Client: The site I care about on the probable chemoreceptor glutamine deamidase CheD, from Alphaproteobacteria, features a serine right beside a cysteine.

The target sequence is: MVTPIREEFIHVIQGQFRIADKSTQVLSTLLGSCVAACMSDPVLGIGGMNHFLLPGNDPNSTNNVKYGAHSMEQLVNALLRRGAARERLEAQLFGGANIVQGLTKIGDSNCLFARKFVQDEGFKLVREDLGGTRGRKIRFKPSTGAVVVEPIDALAADTATRSPSRRSPSVTSGDVDLF

My starting minibinder, 94 residues long, is: SNELRLLSYRRLSRRRRVLTFRFDGEEYTLDVEIDGDTITLTATAGDEVIVLVVERDDDLWTLERFGGLDKPRRAVLAQLAIQIYLFAVFVLDQ

Structure prediction before any mutation:
């Protein structure tokens, strides 16, 4: 029996970006109204993912433009420093759902900003899965460019944890970076 | 700042979790209560409160109650509370 090569899952949290340059690395995140940009250089087999939420509903406000641009530029610049060619970068955009009744437009603002950034900067947008009313779990393998998108809802998450747990209640202490 | 930090996570039972997180200089307690078909999230910090509810087979959360929050902050905090809940269940409970 052949033992499968173990994949390394790297969780990307809100406000951060991560780069993956090994064929065993998979970037993952959970998205509600936030947007993730998955960017890769298909020749080098490297890429990265960010995860951002604009602070307001107006994608054209000075504050939102500065924040969103910073998040995207950090990701792009990190890839360029790793040898990616700007003209080869492919972008995929995910998230931006409205998952709270009556709290609209914050996801819409994220989507509009992300689309406009990719268009204005001339990146090739090869896929998008934006909007709707359901959260998304995504897994991005930069070495191949592949993204798996799974819809999620709150009770599906609860069902995933309904299996008998052998653990007692516990306290997780210390700093942990989220989303 | 938009940076979100989980400070602690305690799973008290299948139906109850308590987390603390920091966002924009504030430390919030997130109380998760699962009662039959209903999940209730209560995030609090000082006078700030937000309560979100979702029912089985629904995709949408309902803003049940809030206090101490203006409209833009309500929207952001609601999304963060839900994201922290999902992270706890899908990532930390794994």
């Amino acid at each position: 029996m052949v033992t499968p090569i173990r994949e390394e899952f790297i969780h990307v949290i809100q406000g951060q970006f991560r780069i993956a340059d090994k064929s065993t690395q998979v970037l993952s995140t959970l998205l509600g109204s936030c947007v993730a940009a998955c960017m890769s250089d298909p020749v080098l087999g490297i890429g990265g993912m960010n995860h951002f939420l604009l602070p307001g509903n107006d994608p054209n406000s000075t504050n939102n433009v500065k924040y969103g641009a910073h998040s995207m530029e950090q990701l792009v610049n990190a890839l360029l420093r790793r040898g990616a060619a700007r003209e080869r970068l492919e972008a995929q955009l995910f998230g931006g759902a409205n998952i709270v009744q009556g709290l609209t437009k914050i996801g819409d603002s994220n989507c509009l900003f992300a689309r406009k950034f990719v268009q204005d900067e001339g990146f090739k947008l090869v896929r998008e899965d934006l909007g709707g009313t359901r959260g998304r779990k995504i897994r991005f393998k930069p070495s191949t460019g592949a993204v798996v998108v799974e819809p999620i809802d709150a009770l599906a998450a609860d069902t995933a944890t309904r299996s008998p747990s052998r653990r007692s209640p516990s306290v997780t202490s210390g700093d942990v970076d989220l989303f | 700042s938009n940076e979100l930090r989980l400070l602690s996570y305690r799973r008290l039972s299948r139906r109850r979790r308590v987390l603390t997180f920091r966002f924009d200089g504030e430390e919030y307690t997130l109380d998760v209560e699962i009662d039959g078909d209903t999940i209730t999230l209560t995030a609090t910090a000082g006078d700030e409160v937000i309560v979100l509810v979702v029912e089985r087979d629904d995709d949408l959360w309902t803003l049940e109650r809030f206090g101490g929050l203006d409209k833009p902050r309500r929207a952001v905090l609601a999304q963060l509370a839900i994201q922290i809940y999902l992270f706890a269940v899908f990532v930390l409970d794994q």

Consultant: That serine is target S33, which hydrogen-bonds to Q79 in the binder's helix. The binder's sixth strand also pairs with the backbone of a target loop at I99 and Q101. All the structures and binding outcomes here are computed estimates, and none has been measured.

Client: I need a binder at least as good as the start. Does the variant with R14K, L60I and L63I clear that bar?

Consultant: No, it is predicted to fall far short. In the sixth strand, binder L60 originally rests against target I99 and T133, and binder L63 against target L103, while loop residue R14 only grazes target D158. The variant cannot be placed reliably, so no new contacts explain the loss. The start remains the running best.

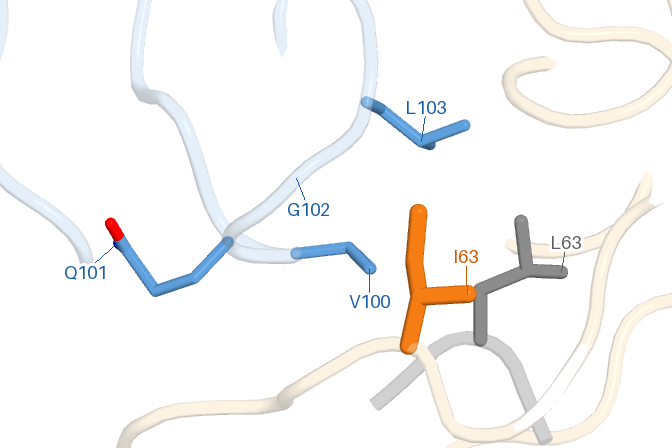
Binder L63I near target V100, Q101, G102 and L103, with the old side chain gray, the new one orange and target residues blue. Each close-up shows one of several predicted models, with close polar atoms joined by dashes; the text goes by what most predictions agree on, which may be fewer bonds.

Client: I'm tempted to drop the I34V, L60R and L63E variant. Would I miss a better binder?

Consultant: Yes, keep it; it is predicted to bind better and becomes the running best. Binder R60 retains the contacts with target I99 and T133, reaches Q101 and hydrogen-bonds to the N98 backbone. Arginine offers a greasy stem with a polar tip, which may suit this loop. Binder E63 still meets target L103, and V34, in the third strand, has no lasting contact. The swaps share the credit.

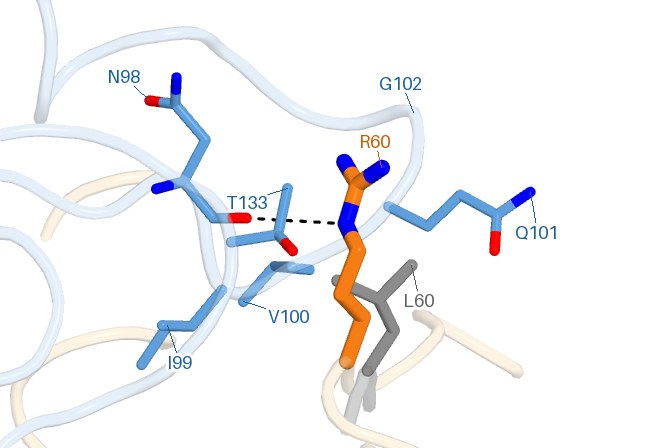
Binder L60R beside target N98, I99, Q101 and T133.

Client: How do Y9I and Q79S affect the thermodynamic favourability of binding?

Consultant: It goes down sharply in the prediction, so neither is kept. Binder Q79 hydrogen-bonds to both the side chain and backbone of target S33, whereas Y9, in the first strand, has no regular partner. With no trustworthy model of the variant complex, I cannot separate a loss at the interface from a disturbed fold.

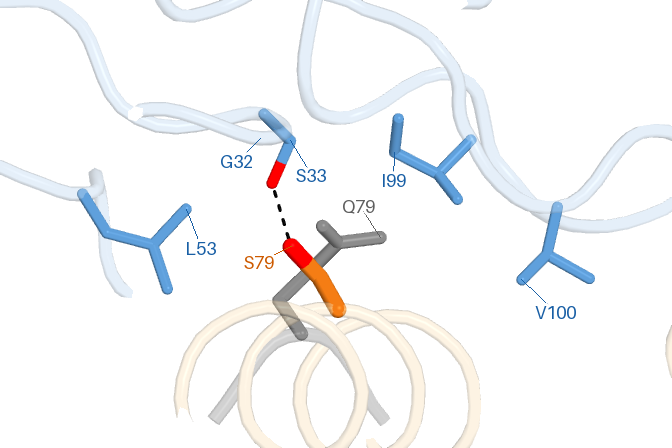
Binder Q79S among target G32, S33, L53, I99 and V100.

Client: My supervisor asks whether the R11N and R60I version is a better binder than the running best.

Consultant: No, it is modelled as a much poorer binder and is set aside. Binder I60 touches target V100, Q101 and T133, but its side chain cannot donate arginine's hydrogen bond to the N98 backbone. That may contribute, though R11N could matter too, even though this first-strand position has no stable target contact before or after.

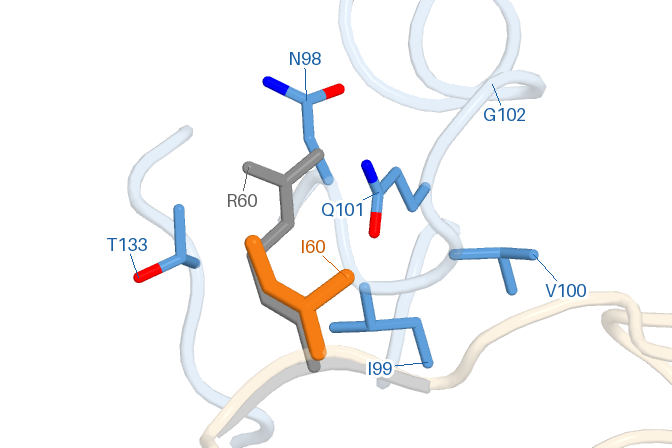
Binder R60I alongside target N98 to G102 and T133.

Client: Can the E3T and R14K variant out-bind the running best?

Consultant: No, it is predicted to tie, and the running best stays. Both loop positions skim the target: binder residue 3 near target Q14, and binder residue 14 near target D158 and the stretch beyond. A new hydrogen bond from binder K71 to the target G102 backbone brings no evident net gain.

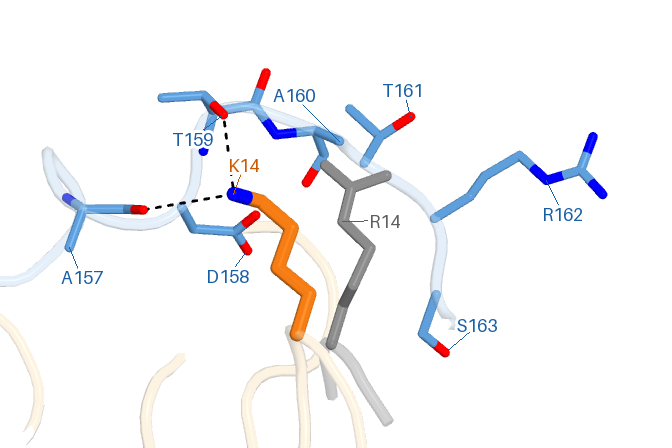
Binder R14K near the target stretch from A157 to S163.

Client: Should R56V, V76R and I82F go into affinity maturation?

Consultant: No; together they are predicted to undermine binding severely. Binder R56, in the fifth strand, lies against target L155. In the helix, V76 brushes target L53, P55 and I106, and binder I82 meets target I99. Larger helix residues might crowd that surface, but the variant has no dependable placement to confirm it.

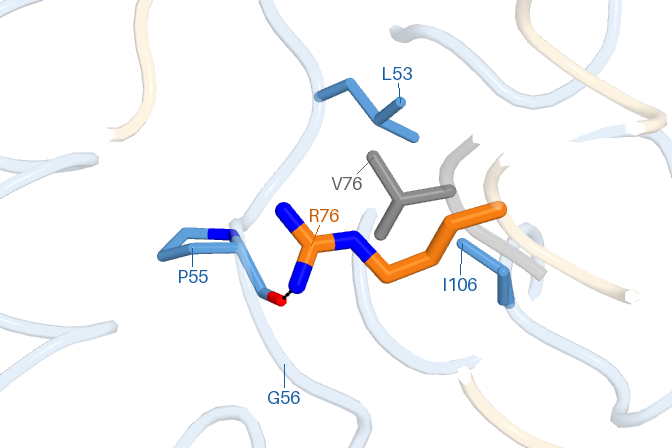
Binder V76R near target L53, P55, G56 and I106.

Client: Does a variant with R22K, R60I and W61F at least match the running best?

Consultant: No, its predicted binding falls far short. Binder I60 again lacks the bond to target N98. Binder F61 preserves the backbone pairing with target I99 and Q101, but its contact moves from target V100 to A154. Binder Q79 also loses its bond to the target S33 backbone. Position 22, in the binder's second strand, has no steady partner either way.

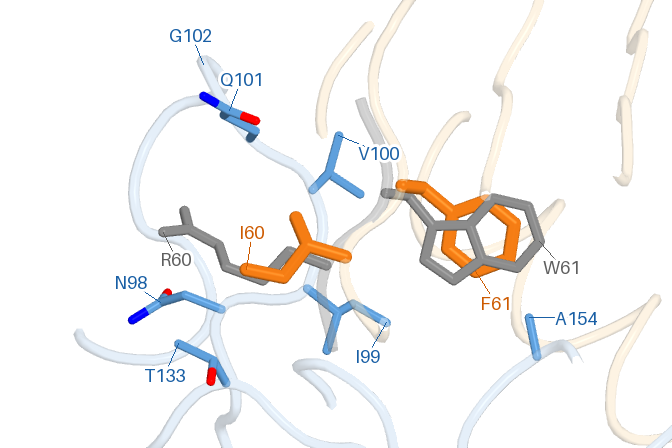
Binder R60I and W61F with target N98 to G102, T133 and A154.

Client: Would dropping the R56I and D59Y variant mean missing a better binder?

Consultant: No, drop it; computed binding declines steeply. Binder D59, in a loop, forms a salt bridge with target R134 that neutral tyrosine cannot reproduce, and binder R56 leans on target L155. The variant finds no convincing position, so the cause remains uncertain.

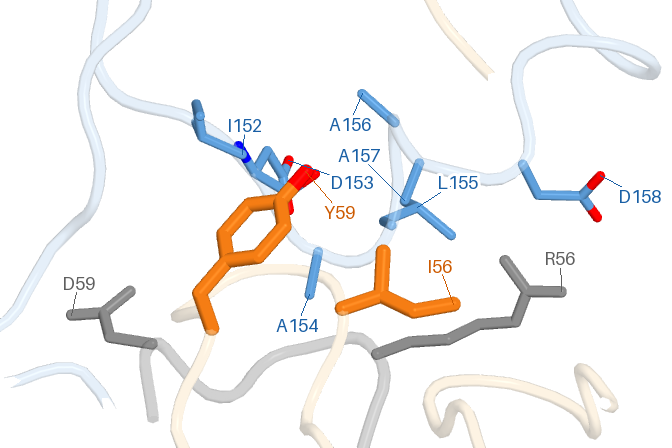
Binder D59Y and R56I, laid onto the earlier design's pose, near target I152 to D158.

Client: What do R60I and W61F, with no other swap, do to the favourability of binding?

Consultant: It is predicted to go down, so binder R60 and W61 stay. F61 keeps the backbone pairing and the contact with target V100, yet the bonds to the target N98 and S33 backbones disappear again. The decline is milder than with R22K included, suggesting that a swap away from the interface can matter.

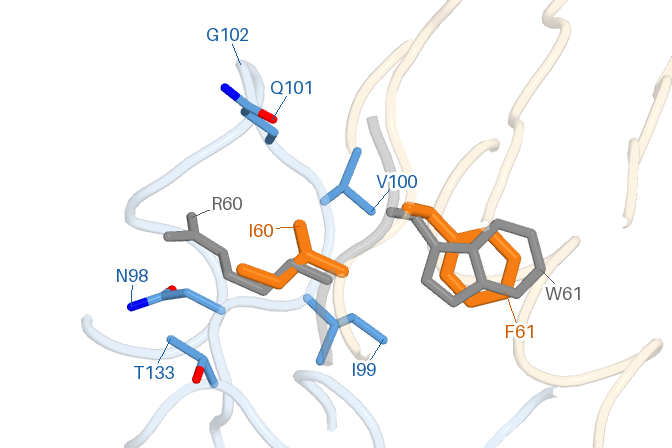
Binder R60I and W61F beside target N98 to G102 and T133.

Client: My supervisor also wants to know about L86M with F87Y. Is that a better binder?

Consultant: Yes, it is predicted to be the better binder, and both helix swaps carry forward. Where binder L86 meets target I152, M86 also reaches target L30 and A154; the longer, flexible side chain plausibly fills this hydrophobic patch more fully. Binder Y87 keeps the ring contacts with target H11 and I13. Binder L4 also gains backbone pairing with target Q14. This round does not isolate either swap.

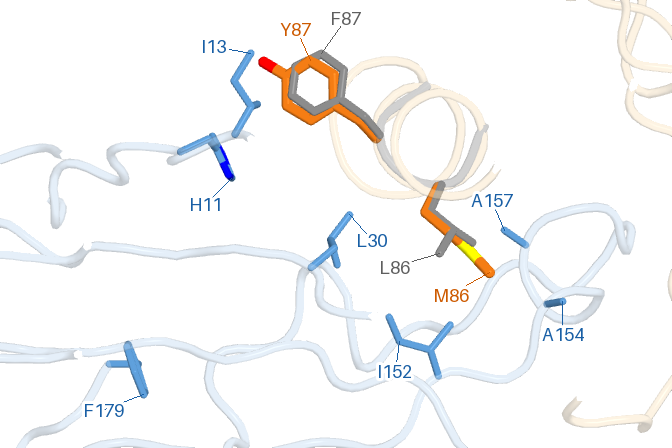
Binder F87Y and L86M among target H11, I13, L30, I152 and A154.

Client: Can G67E with Q79H out-bind the new running best?

Consultant: No, it is expected to fall far short. Binder H79 still hydrogen-bonds to target S33 and adds contacts with V100 and I106, but loses the S33 backbone bond. Binder position 67, in the sixth strand, remains without a stable partner. The binder shifts, and its L4 unpairs from target Q14, so the extra local contact may come at the expense of overall fit.

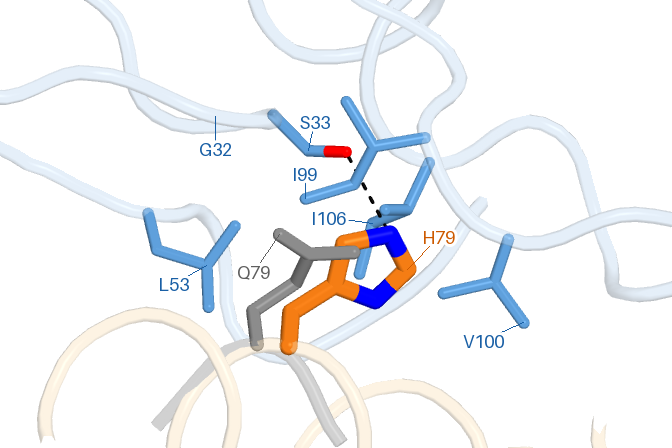
Binder Q79H with target S33, I99, V100 and I106.

Client: Should T29V go into affinity maturation?

Consultant: No; it seems to undermine binding in the prediction. Neither residue at this third-strand position holds a target contact. Replacing a hydroxyl with a methyl comes with a shift of the binder and separates its Q79 from target I99. The effect looks indirect, and the contacts do not explain it well.

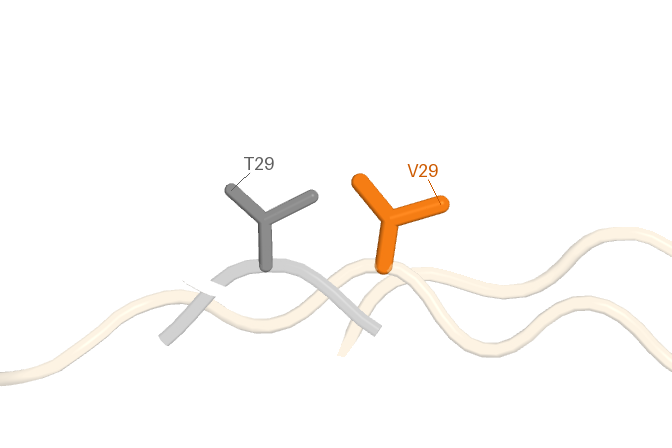
Binder T29V, with no target residue close enough to be drawn.

Client: I still need something at least as good as the running best. Do L80T and F90Y clear that bar?

Consultant: Yes, the pair is predicted to surpass it and joins the running best. Binder T80 hydrogen-bonds to target Q14, which leucine merely rests against. Binder Y90 keeps the ring contacts with target L30, I152 and A157 and adds a hydrogen bond to the D153 backbone. Either new hydroxyl on the helix could help. The binder also resettles, bringing its L6 and Y87 against target F179 while giving up the L4 pairing.

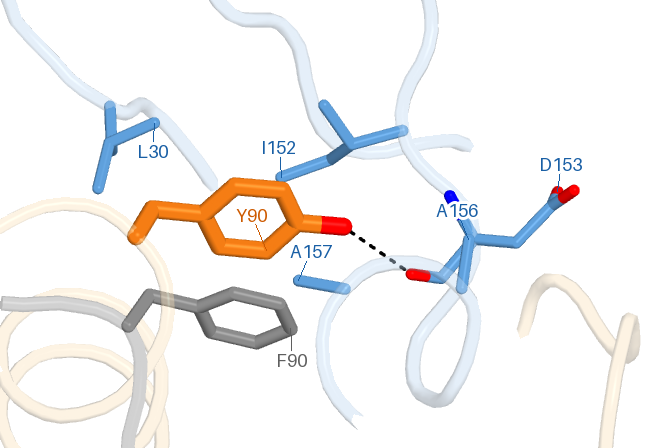
Binder F90Y among target L30, I152, D153, A156 and A157.

Client: If I drop the D37K, A78L and Q79A variant, do I miss a better binder?

Consultant: No, it is predicted to bind about the same and is not adopted. Binder A79 gives up target G32, S33 and C34, keeping only L53, while binder L78 settles against target L103. Binder loop position 37 loses a faint contact with target L155. The pose shifts, and binder D59 loses its salt bridge. Apparently that bridge and the bond to target S33 are both dispensable here, perhaps because new hydrophobic contacts compensate.

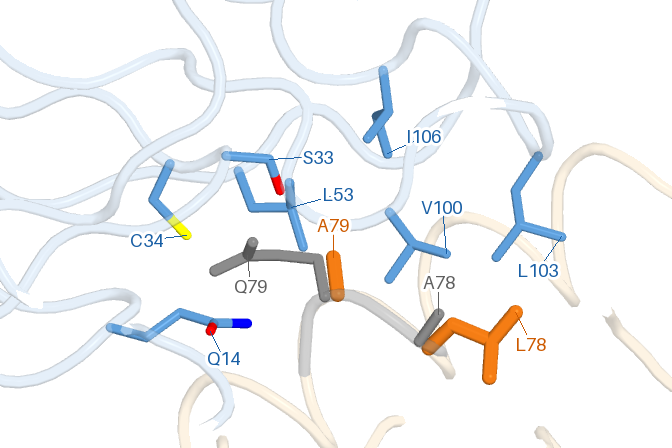
Binder Q79A and A78L near target S33, C34, L53, V100 and L103.

Client: How does L12Y affect the favourability of binding?

Consultant: It is essentially unaffected in the calculation, so binder L12 stays. That first-strand leucine has no lasting target contact, and tyrosine only grazes target P169, probably too lightly to matter.

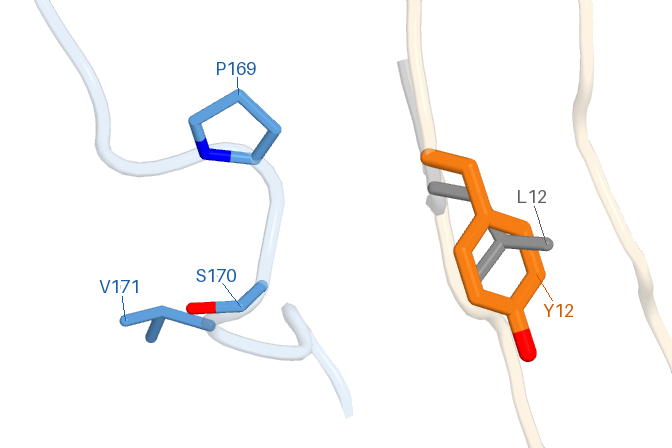
Binder L12Y near target P169, S170 and V171.

Client: My supervisor's next question is whether the A75D version beats the running best.

Consultant: Yes, it is modelled as the better binder and becomes the running best. Binder A75, in the helix, touches target I106; aspartate instead hydrogen-bonds to target T104. The pose adjusts, restoring the pairing of binder L4 with target Q14 and letting binder R11 bond to the target backbone at A160 and R162, although binder R17 loses a salt bridge to target D158. This swap alone earns the credit, though it may act partly through repositioning.

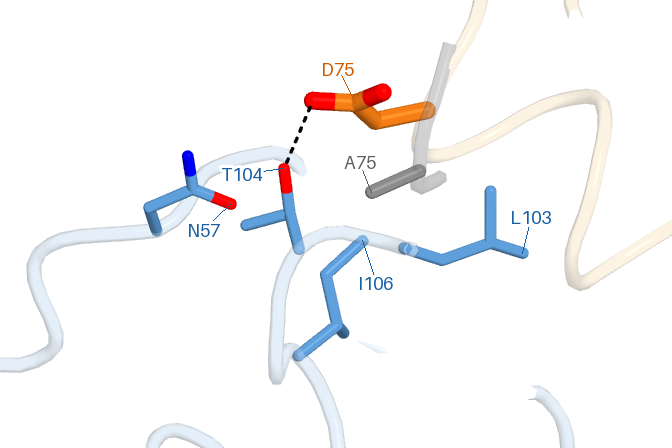
Binder A75D with target N57, L103, T104 and I106.

Client: Can the L52F and D75N variant out-bind that?

Consultant: No, it is predicted to fall far short. Binder N75 still hydrogen-bonds to target T104, but F52, in the fifth strand, loses leucine's contact with target L103. The binder moves, and its R11 lets go of the target backbone. The bulkier ring, the lost charge or both could be responsible.

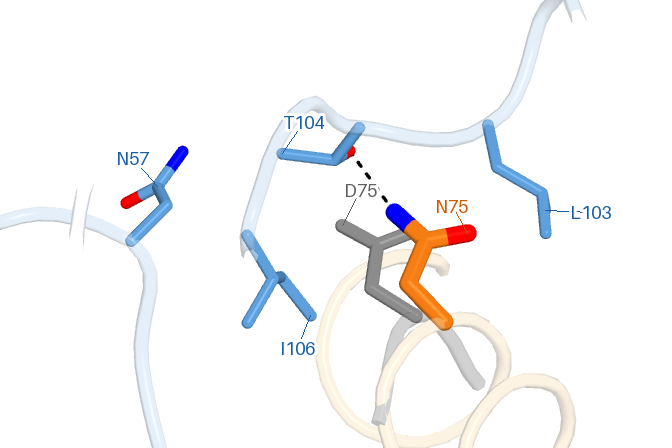
Binder D75N with target N57, L103, T104 and I106.

Client: Which design comes out best overall?

Consultant: The one carrying I34V, L60R, L63E, A75D, L80T, L86M, F87Y and F90Y. It is predicted to bind far better than the start, with a confidently modelled interface.

Its sequence is: SNELRLLSYRRLSRRRRVLTFRFDGEEYTLDVEVDGDTITLTATAGDEVIVLVVERDDDRWTEERFGGLDKPRRDVLAQTAIQIYMYAVYVLDQ

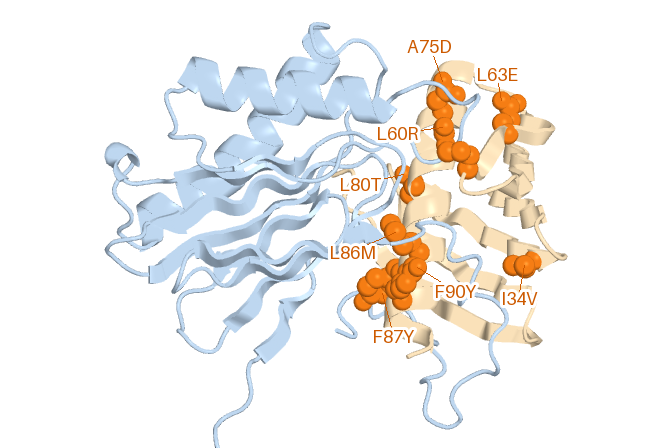
The whole final complex, with the target pale blue, the binder pale orange and side chains that differ from the start as orange spheres.

Client: What does this target want from a binder?

Consultant: The predictions favor a helix that combines hydrophobic contact with well-placed polar groups. Flexible M86 and aromatic Y90 cover target L30 and I152, and aromatic binder Y87 meets target H11 and F179. Binder D75, T80 and Y90 hydrogen-bond to target T104, Q14 and the D153 backbone, respectively. Binder Q79 suits target S33, though alanine is tolerated alongside A78L and D37K.

They also favor a strand paired with the target backbone at Q101, carrying long, polar R60 and E63 around a large aromatic W61, with binder L52 nearby against target L103.

They argue against isoleucine at binder position 60, branched hydrophobic residues at 56, serine or histidine at 79, added bulk at 76 and 82, and L52F with D75N, although each warning comes from combined swaps. T29V lowers predicted binding on its own, so even positions that make no target contact deserve care.